User: The target is a bacterial galactosyldiacylglycerol synthase, possibly just one domain of it: MIKLKDKDTGLALDSITEEHLKFLVDQLEEESDEDQDYYLNQTTVDLFAAVDGADPALIDVLRKALNGREEMEIVWSRT

The starting design is an 89-residue minibinder: SDEEEEEAVDRLFERWERFFRNFLRKMLRMDEEEVEEILEELRKQYRALREKRRQEGMSRKEFKKELMRLNGTFLEEVLEERAKEEARQ

Predicted complex (target, then binder):
Amino acid sequence: MIKLKDKDTGLALDSITEEHLKFLVDQLEEESDEDQDYYLNQTTVDLFAAVDGADPALIDVLRKALNGREEMEIVWSRT
Amino acid sequence: SDEEEEEAVDRLFERWERFFRNFLRKMLRMDEEEVEEILEELRKQYRALREKRRQEGMSRKEFKKELMRLNGTFLEEVLEERAKEEARQ
């Protein structure tokens, strides 16, 4: 299970699966697990939601994380 | 190498262009001709950002962030223009 946090507030966000993390890494072209903070904005989530194979559960987590903000950064870790 | 970095940027642009095409076609239900006109403008803005990166020496992470911000501003403009067109009809 992958834990997410809001980088600016430090608040815990919903957890995601390894498959969700793979989707994010693949779409954002991140090279490795070492790059653990990702920039996110409303448009990126909208574009991801239209991708075939995008898990609605992941999209919901990302929309809730933004919480009406235009942009944010998330940090992930494995436990 | 410079050639490998330029190819990486090309792949990044192509990926986000596909995201945009997919969104415009599926969610906004635009036809192919309208989508191509919009993507041509997006590509112009992507080229300008590529040049800005070269001039300012942006890191790859900074470049990706600026690209995603550009995408946001661009989509907002597309939606505003569409709303204006609908209001005139």

Where do they meet?

Advisor: On a hydrophobic patch formed by the target's Leu28, Tyr39, Leu47 and Phe48, bordered by acidic residues including Glu29, Glu30, Glu31, Asp35, Asp37, Glu71 and Glu73. The binder approaches with its first and third helices. All structures and outcomes here are computed, and none is measured. Each round mutates the binder and compares it with the template, the best design so far.

User: What is the expected binding outcome of isoleucine in place of Leu12?

Advisor: Probably unchanged binding. Leu12, in the first helix, rests against the target's Glu29, while isoleucine leans on Glu30 instead. Either hydrophobic shape seems acceptable beside this loop. The starting design remains the template.

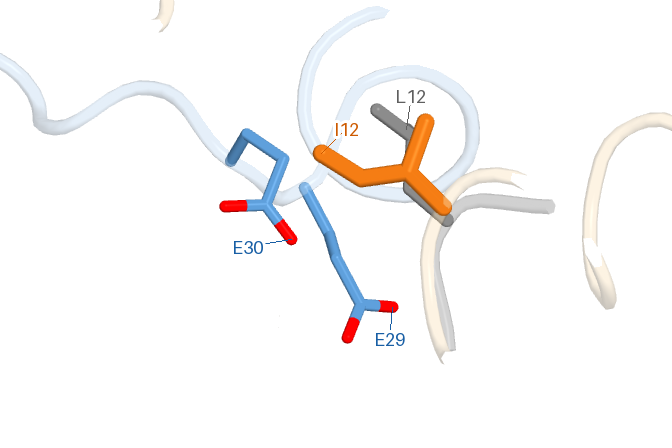
Isoleucine in place of Leu12 near target Glu29 and Glu30, with the old side chain gray, the new one orange and the target's residues blue. In every panel, a dashed line is a polar contact in that particular model; the discussion ignores those that don't recur across predictions.

User: What happens to predicted binding if we go with glutamine in place of Met68?

Advisor: It's roughly unchanged. Met68, in the third helix, nestles against the target's Leu28, Tyr39 and Thr44. Glutamine gives up Leu28, but its amide hydrogen-bonds to Thr44 and the backbone of Tyr39 and Asn41. Meanwhile, binder Arg15 loses its salt bridge to target Glu29. Gains and losses may cancel, and the template stays.

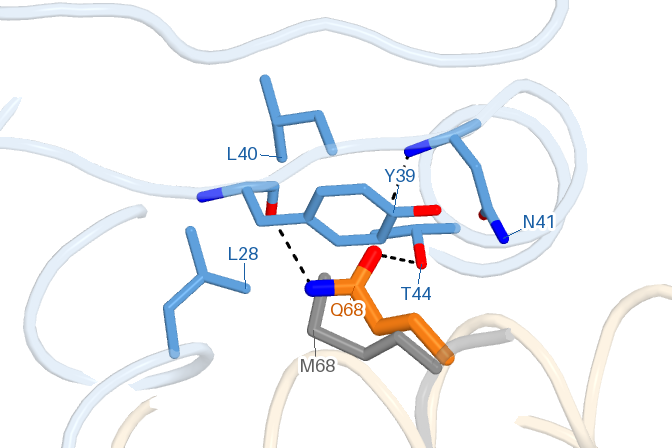
Glutamine in place of Met68, with target Leu28, Tyr39, Asn41 and Thr44.

User: Are leucine in place of Phe20 and methionine in place of Phe23 deleterious to binding?

Advisor: No, together they are predicted to be neutral. Both first-helix rings touch the target's Leu47, and Phe23 also meets Asp46. Neither replacement keeps a steady contact, but binder Arg11 gains a salt bridge to target Glu29, which may compensate. Neither mutation is kept.

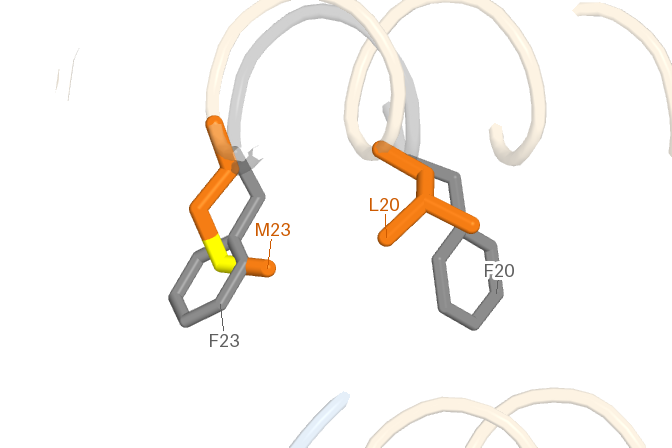
Leucine in place of Phe20 and methionine in place of Phe23, with the old binder laid onto the new pose.

User: Tell me plainly whether leucine in place of Phe19, with glutamine in place of Met68, helps or harms.

Advisor: The pair is predicted to help, and becomes the template. Phe19, in the first helix, spans the target's Gln27, Leu47, Phe48 and Val51; leucine keeps only Leu47 and Phe48. Gln68 again hydrogen-bonds to target Thr44 and the Tyr39 backbone. Since glutamine alone was neutral, Leu19 seems to matter, by itself or in combination. Perhaps a smaller side chain sits more comfortably on the patch.

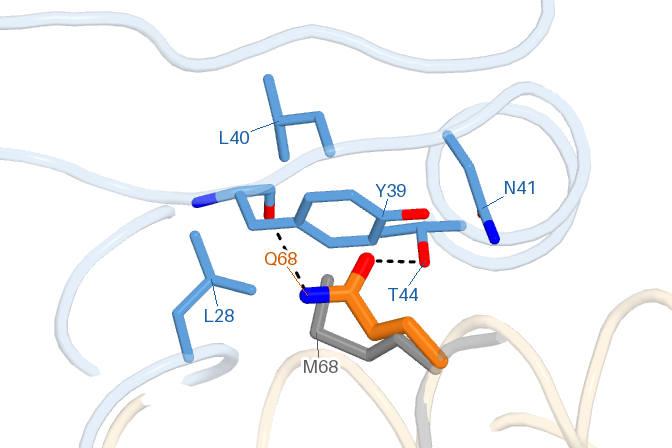
Glutamine in place of Met68, with target Tyr39, Asn41 and Thr44.

User: Could alanine in place of both Glu76 and Glu81 give the binder a tighter hold?

Advisor: No, the predicted hold stays similar. These third-helix positions have no lasting contact with the target before or after. Shedding negative charge might suit an acidic partner, but brings no clear gain here, so the glutamates stay.

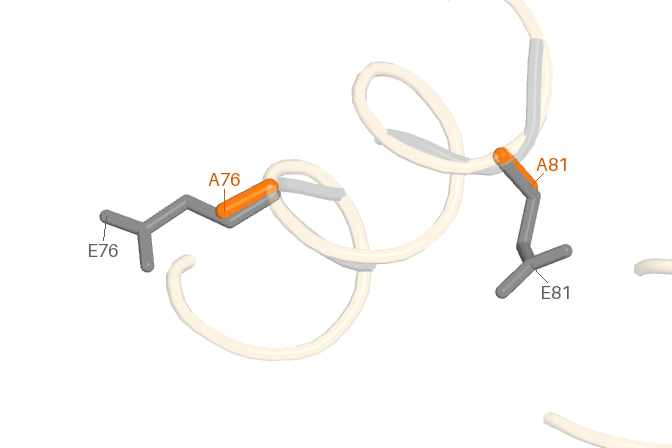
Alanine in place of Glu76 and Glu81, with no target residue close enough to draw.

User: What is the expected outcome of leucine in place of Gln68 and asparagine in place of Arg69?

Advisor: Probably diminished binding, so the template stands. Leucine still touches the target's Tyr39, but cannot form glutamine's side-chain hydrogen bonds and loses Thr44, which both methionine and glutamine reach. Asn69 gives up arginine's contact with target Tyr39 and its salt bridge to Glu71. Either loss could be responsible.

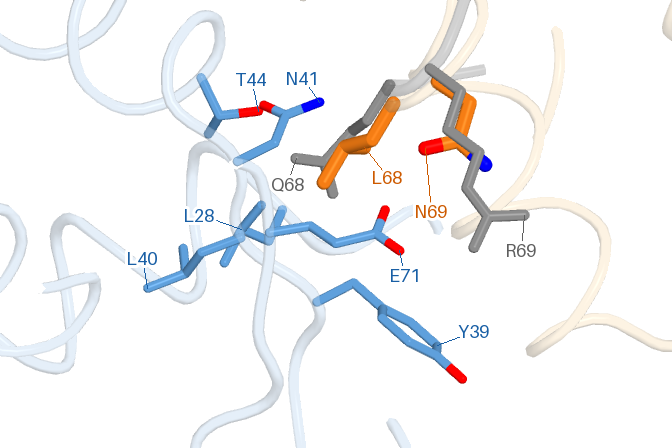
Leucine in place of Gln68 and asparagine in place of Arg69, with target Tyr39, Asn41, Thr44 and Glu71.

User: What happens if we go with phenylalanine in place of Trp16?

Advisor: Predicted binding improves, and this becomes the template. Trp16, in the first helix, covers the target's Leu28, Thr44, Leu47 and Phe48; phenylalanine keeps just Thr44 and Leu47. Elsewhere, binder Lys64 and Gln68 gain hydrogen bonds to the target backbone at Leu28 and Asn41, respectively, and Lys61 pairs with target Asp35. The smaller ring may let the third helix settle better.

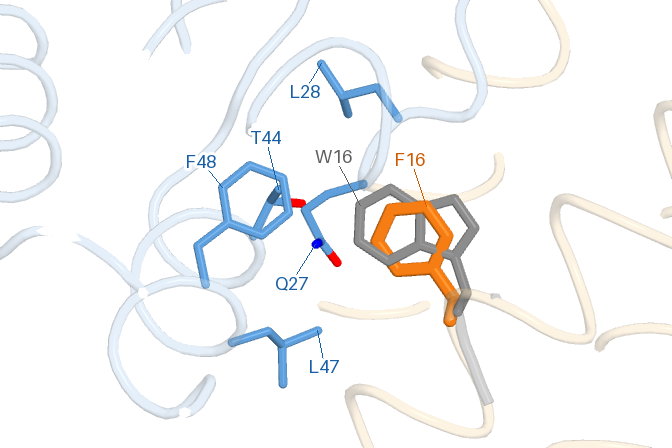
Phenylalanine in place of Trp16, with target Leu28, Thr44, Leu47 and Phe48.

User: Is lysine in place of Glu41 deleterious to binding?

Advisor: No, it is modelled as neutral. This second-helix position engages the target with neither side chain, so the reversed charge presumably has nothing nearby to attract. The template keeps glutamate.

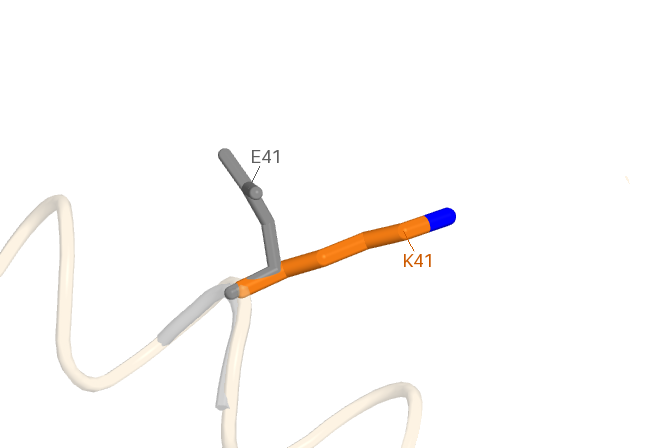
Lysine in place of Glu41, with no target residue close enough to draw.

User: Tell me plainly whether alanine in place of Arg47 helps or harms.

Advisor: Neither, according to the prediction. Binder Arg47 also lies in the second helix, and neither it nor alanine holds on to the target. There is no interface salt bridge to lose, and the template stays.

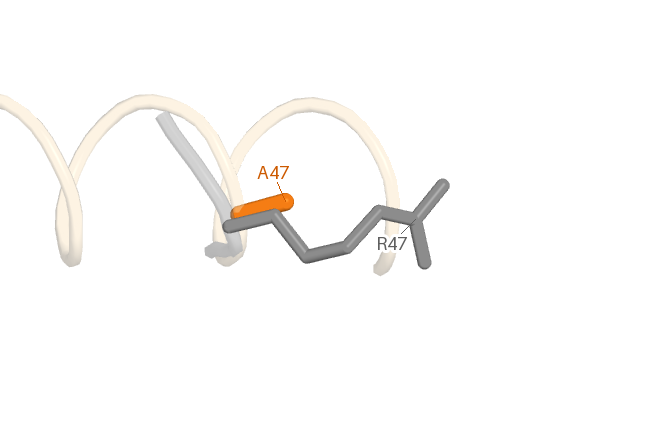
Alanine in place of Arg47, with no target residue close enough to draw.

User: Could tyrosine in place of Arg25 and valine in place of Met27 tighten the hold?

Advisor: No, the computed hold is similar, and neither is adopted. Position 25, late in the first helix, makes no regular target contact either way. Met27 lies against the target's Ala50, which the shorter valine only grazes, suggesting that this contact contributes little.

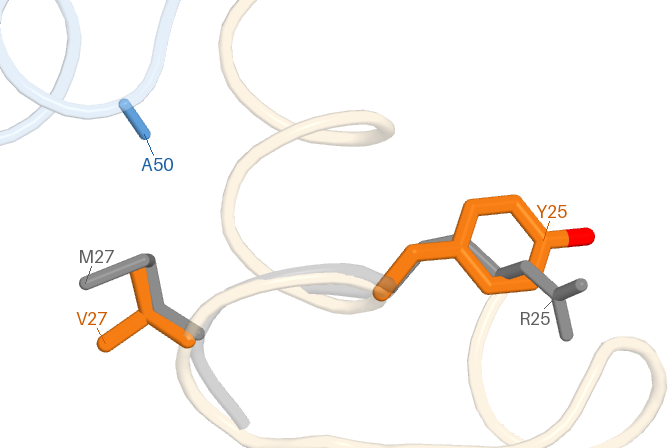
Tyrosine in place of Arg25 and valine in place of Met27, with target Ala50.

User: What is the expected outcome of valine in place of Arg11 and tyrosine in place of Arg15?

Advisor: Probably greatly diminished binding; the template stands. Both first-helix arginines form salt bridges with the target's Glu29, Arg11 also with Glu31, and Arg15 hydrogen-bonds to the Asp26 backbone. Valine makes no steady contact. Tyrosine finds target Gln27, Phe48 and the backbone of the target's Phe23, but carries no charge. Binder Arg60 and Lys64 also lose bonds to the acidic loop, so that whole edge seems to loosen.

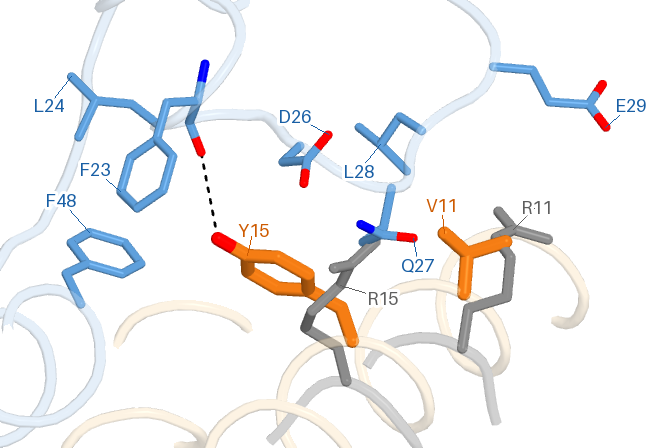
Valine in place of Arg11 and tyrosine in place of Arg15, with target Phe23, Asp26, Gln27, Glu29 and Phe48.

User: What happens with alanine in place of Glu40 and glutamine in place of Glu62?

Advisor: Nothing much; predicted binding is about level. These positions, in the second and third helices, lack stable target contacts before and after. Binder Phe16 slips off target Thr44 at no evident cost. The template is unchanged.

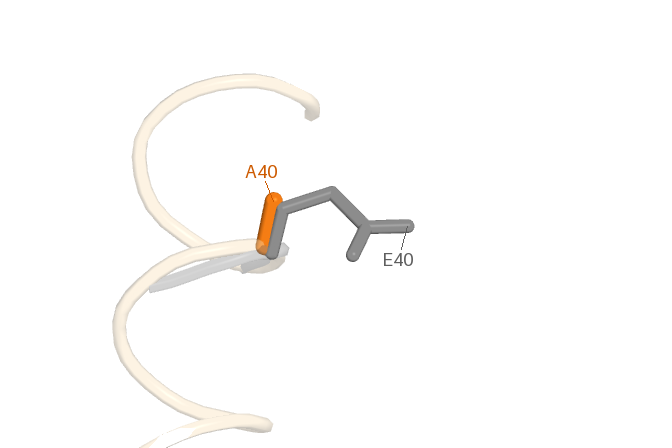
Alanine in place of Glu40, with no target residue close enough to draw.

User: Is proline in place of Glu32 deleterious?

Advisor: No, it is expected to be neutral. Neither residue engages the target. Proline can break a helix, but this position is near the start of the second, where it is generally tolerated. Glutamate stays.

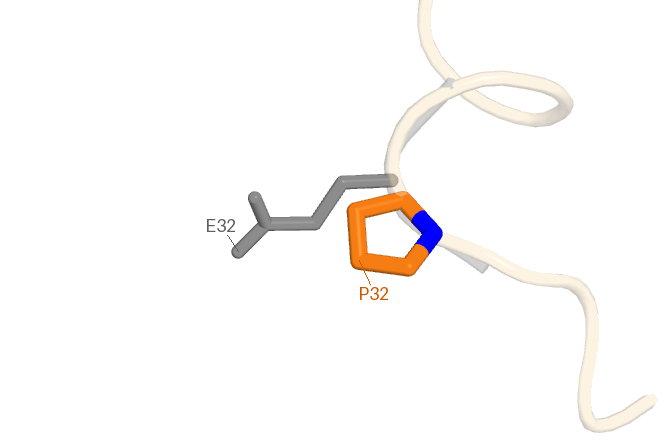
Proline in place of Glu32, with no target residue close enough to draw.

User: Tell me plainly whether leucine in place of Arg69 helps or harms.

Advisor: Neither, in the model, so arginine stays. Its salt bridge to the target's Glu71 disappears, and leucine merely brushes Tyr39, Asn41 and Glu71. That bridge looks dispensable, which hints that position 68 mattered more when the two were mutated together.

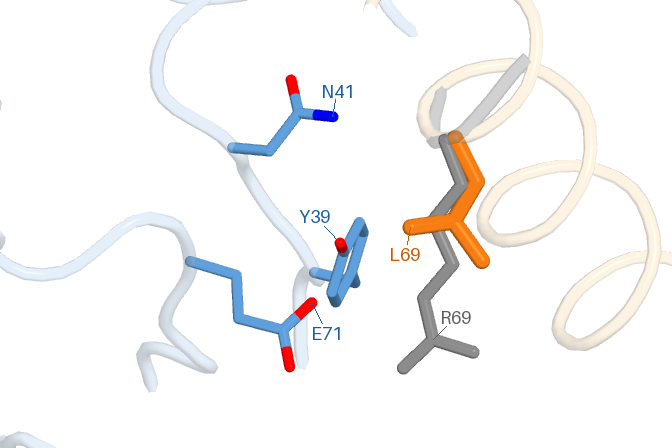
Leucine in place of Arg69, with target Tyr39, Asn41 and Glu71.

User: Could tyrosine in place of Phe23 give a tighter hold?

Advisor: No, the predicted hold stays similar. Both rings lie against the target's Asp46 and Leu47, and the added hydroxyl finds no steady hydrogen-bond partner there. The template keeps phenylalanine.

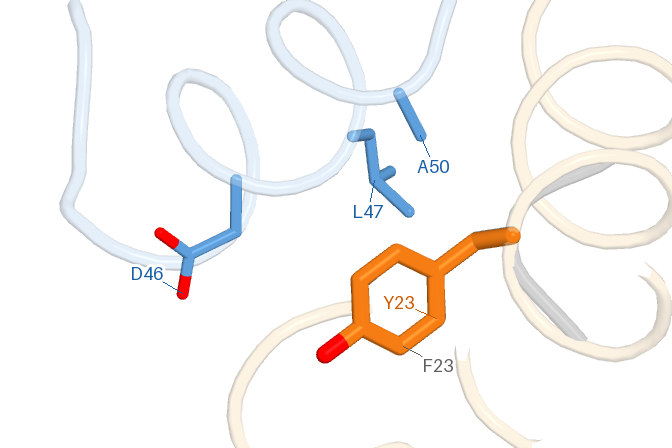
Tyrosine in place of Phe23, with target Asp46, Leu47 and Ala50.

User: What is the expected outcome of glutamine in place of Arg11 and tyrosine in place of Arg15?

Advisor: Probably much weaker binding, and neither is kept. Glutamine hardly reaches the target's Glu29, while tyrosine touches and hydrogen-bonds to Gln27. The arginines' salt bridges to Glu29 and Glu31 are gone again, and neutral polar groups appear to be poor substitutes.

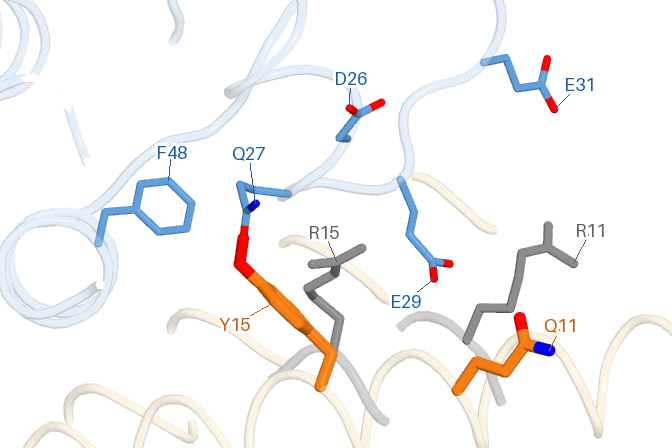
Glutamine in place of Arg11 and tyrosine in place of Arg15, with target Gln27, Glu29 and Glu31.

User: What happens with phenylalanine in place of Lys61 and valine in place of Arg69?

Advisor: Computed binding is roughly unchanged, as is the template. Lys61, in the third helix, pairs with the target's Asp35 and Asp37 but sits near the like-charged Lys7. Phenylalanine instead lies against target Asp37, Tyr38, Tyr39 and Glu73, while valine drops the bridge to Glu71. New packing and relief of repulsion may offset the lost salt bridges.

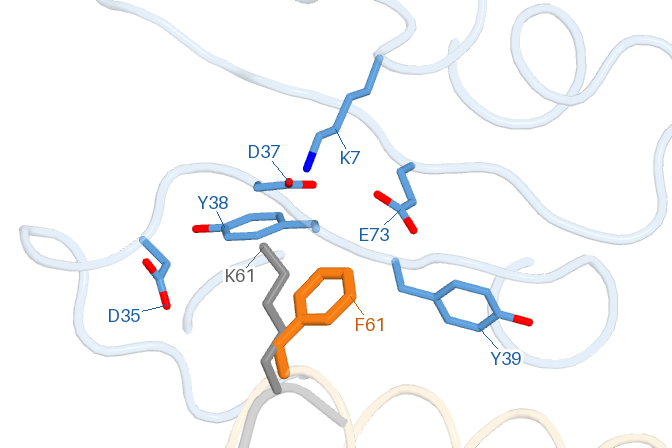
Phenylalanine in place of Lys61, with target Lys7, Asp35, Asp37, Tyr38, Tyr39 and Glu73.

User: Is tryptophan in place of Arg15 deleterious?

Advisor: Yes, severely so in the prediction, and arginine stays. Tryptophan keeps only the contact with target Gln27, losing the Glu29 salt bridge and the hydrogen bond to the Asp26 backbone. Binder Arg11 also lets go of target Glu31. This single mutation isolates position 15, where a bulky ring apparently cannot replace arginine's charge and hydrogen bonding.

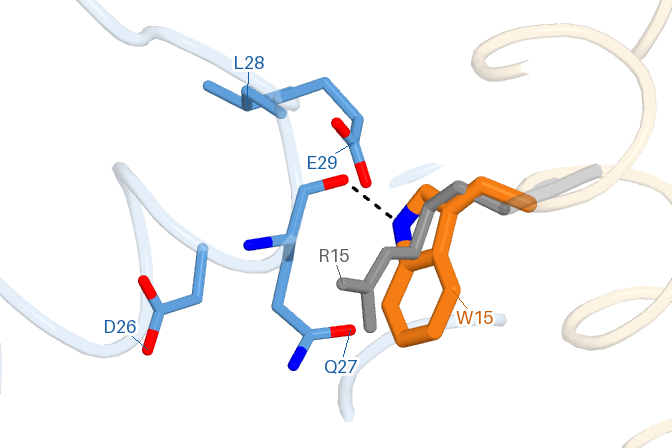
Tryptophan in place of Arg15, with target Asp26, Gln27, Leu28 and Glu29.

User: Tell me plainly whether methionine in place of Arg11, with phenylalanine in place of Lys65, helps or harms.

Advisor: It harms predicted binding badly, so the template stands. Methionine touches the target's Glu30 but forfeits the bridges to Glu29 and Glu31, and binder Arg15 loses its own bridge to Glu29. In the third helix, Phe65 keeps lysine's contact with target Tyr39 and meets Glu71, but cannot pair with Glu73. Disruption at the acidic loop is a plausible cause, though the two mutations cannot be separated.

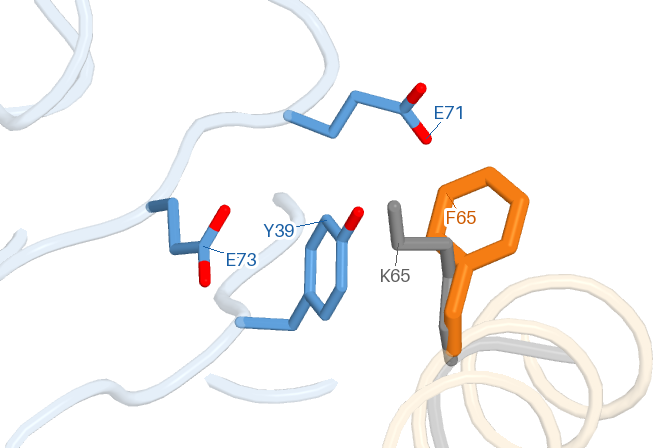
Phenylalanine in place of Lys65, with target Tyr39, Glu71 and Glu73.

User: Which design comes out best overall?

Advisor: The one with phenylalanine in place of Trp16, leucine in place of Phe19 and glutamine in place of Met68. It is predicted to bind better than the start, with a confidently modelled interface.

Its sequence is: SDEEEEEAVDRLFERFERLFRNFLRKMLRMDEEEVEEILEELRKQYRALREKRRQEGMSRKEFKKELQRLNGTFLEEVLEERAKEEARQ

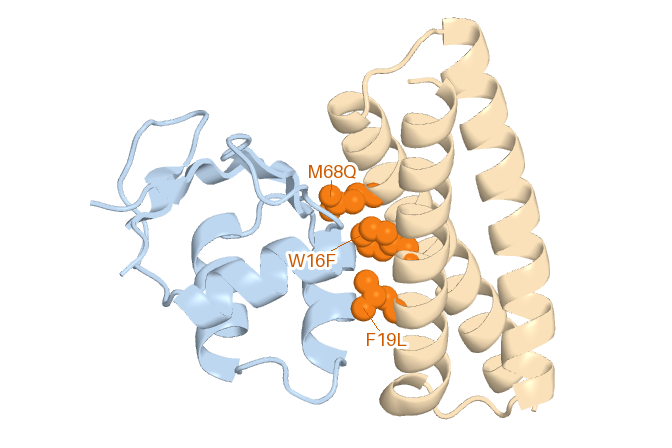
The final complex, with the target pale blue, the binder pale orange and the side chains that differ from the start as orange spheres.

User: So what does this target want from a binder?

Advisor: The predictions favor moderately sized hydrophobic side chains over the patch: binder Phe16 on target Thr44 and Leu47, and Leu19 on Leu47 and Phe48. Larger rings touch more without doing better. At binder position 68, they favor a side chain reaching both target Tyr39 and Thr44, with glutamine adding hydrogen bonds.

They also favor positive charge facing the target's Glu29 to Glu31 loop. Binder Arg15 has the clearest support. Arg11 looks worth keeping, though it is never mutated alone, and Lys64 binds the same loop but is untested.

Avoid aromatic residues at binder position 15, and be wary of leucine at 68 with asparagine at 69, or of removing the charges at 11 and 65 together. Binder positions 23, 61 and 69 appear more forgiving, and the charge changes tried away from the interface bring no predicted gain.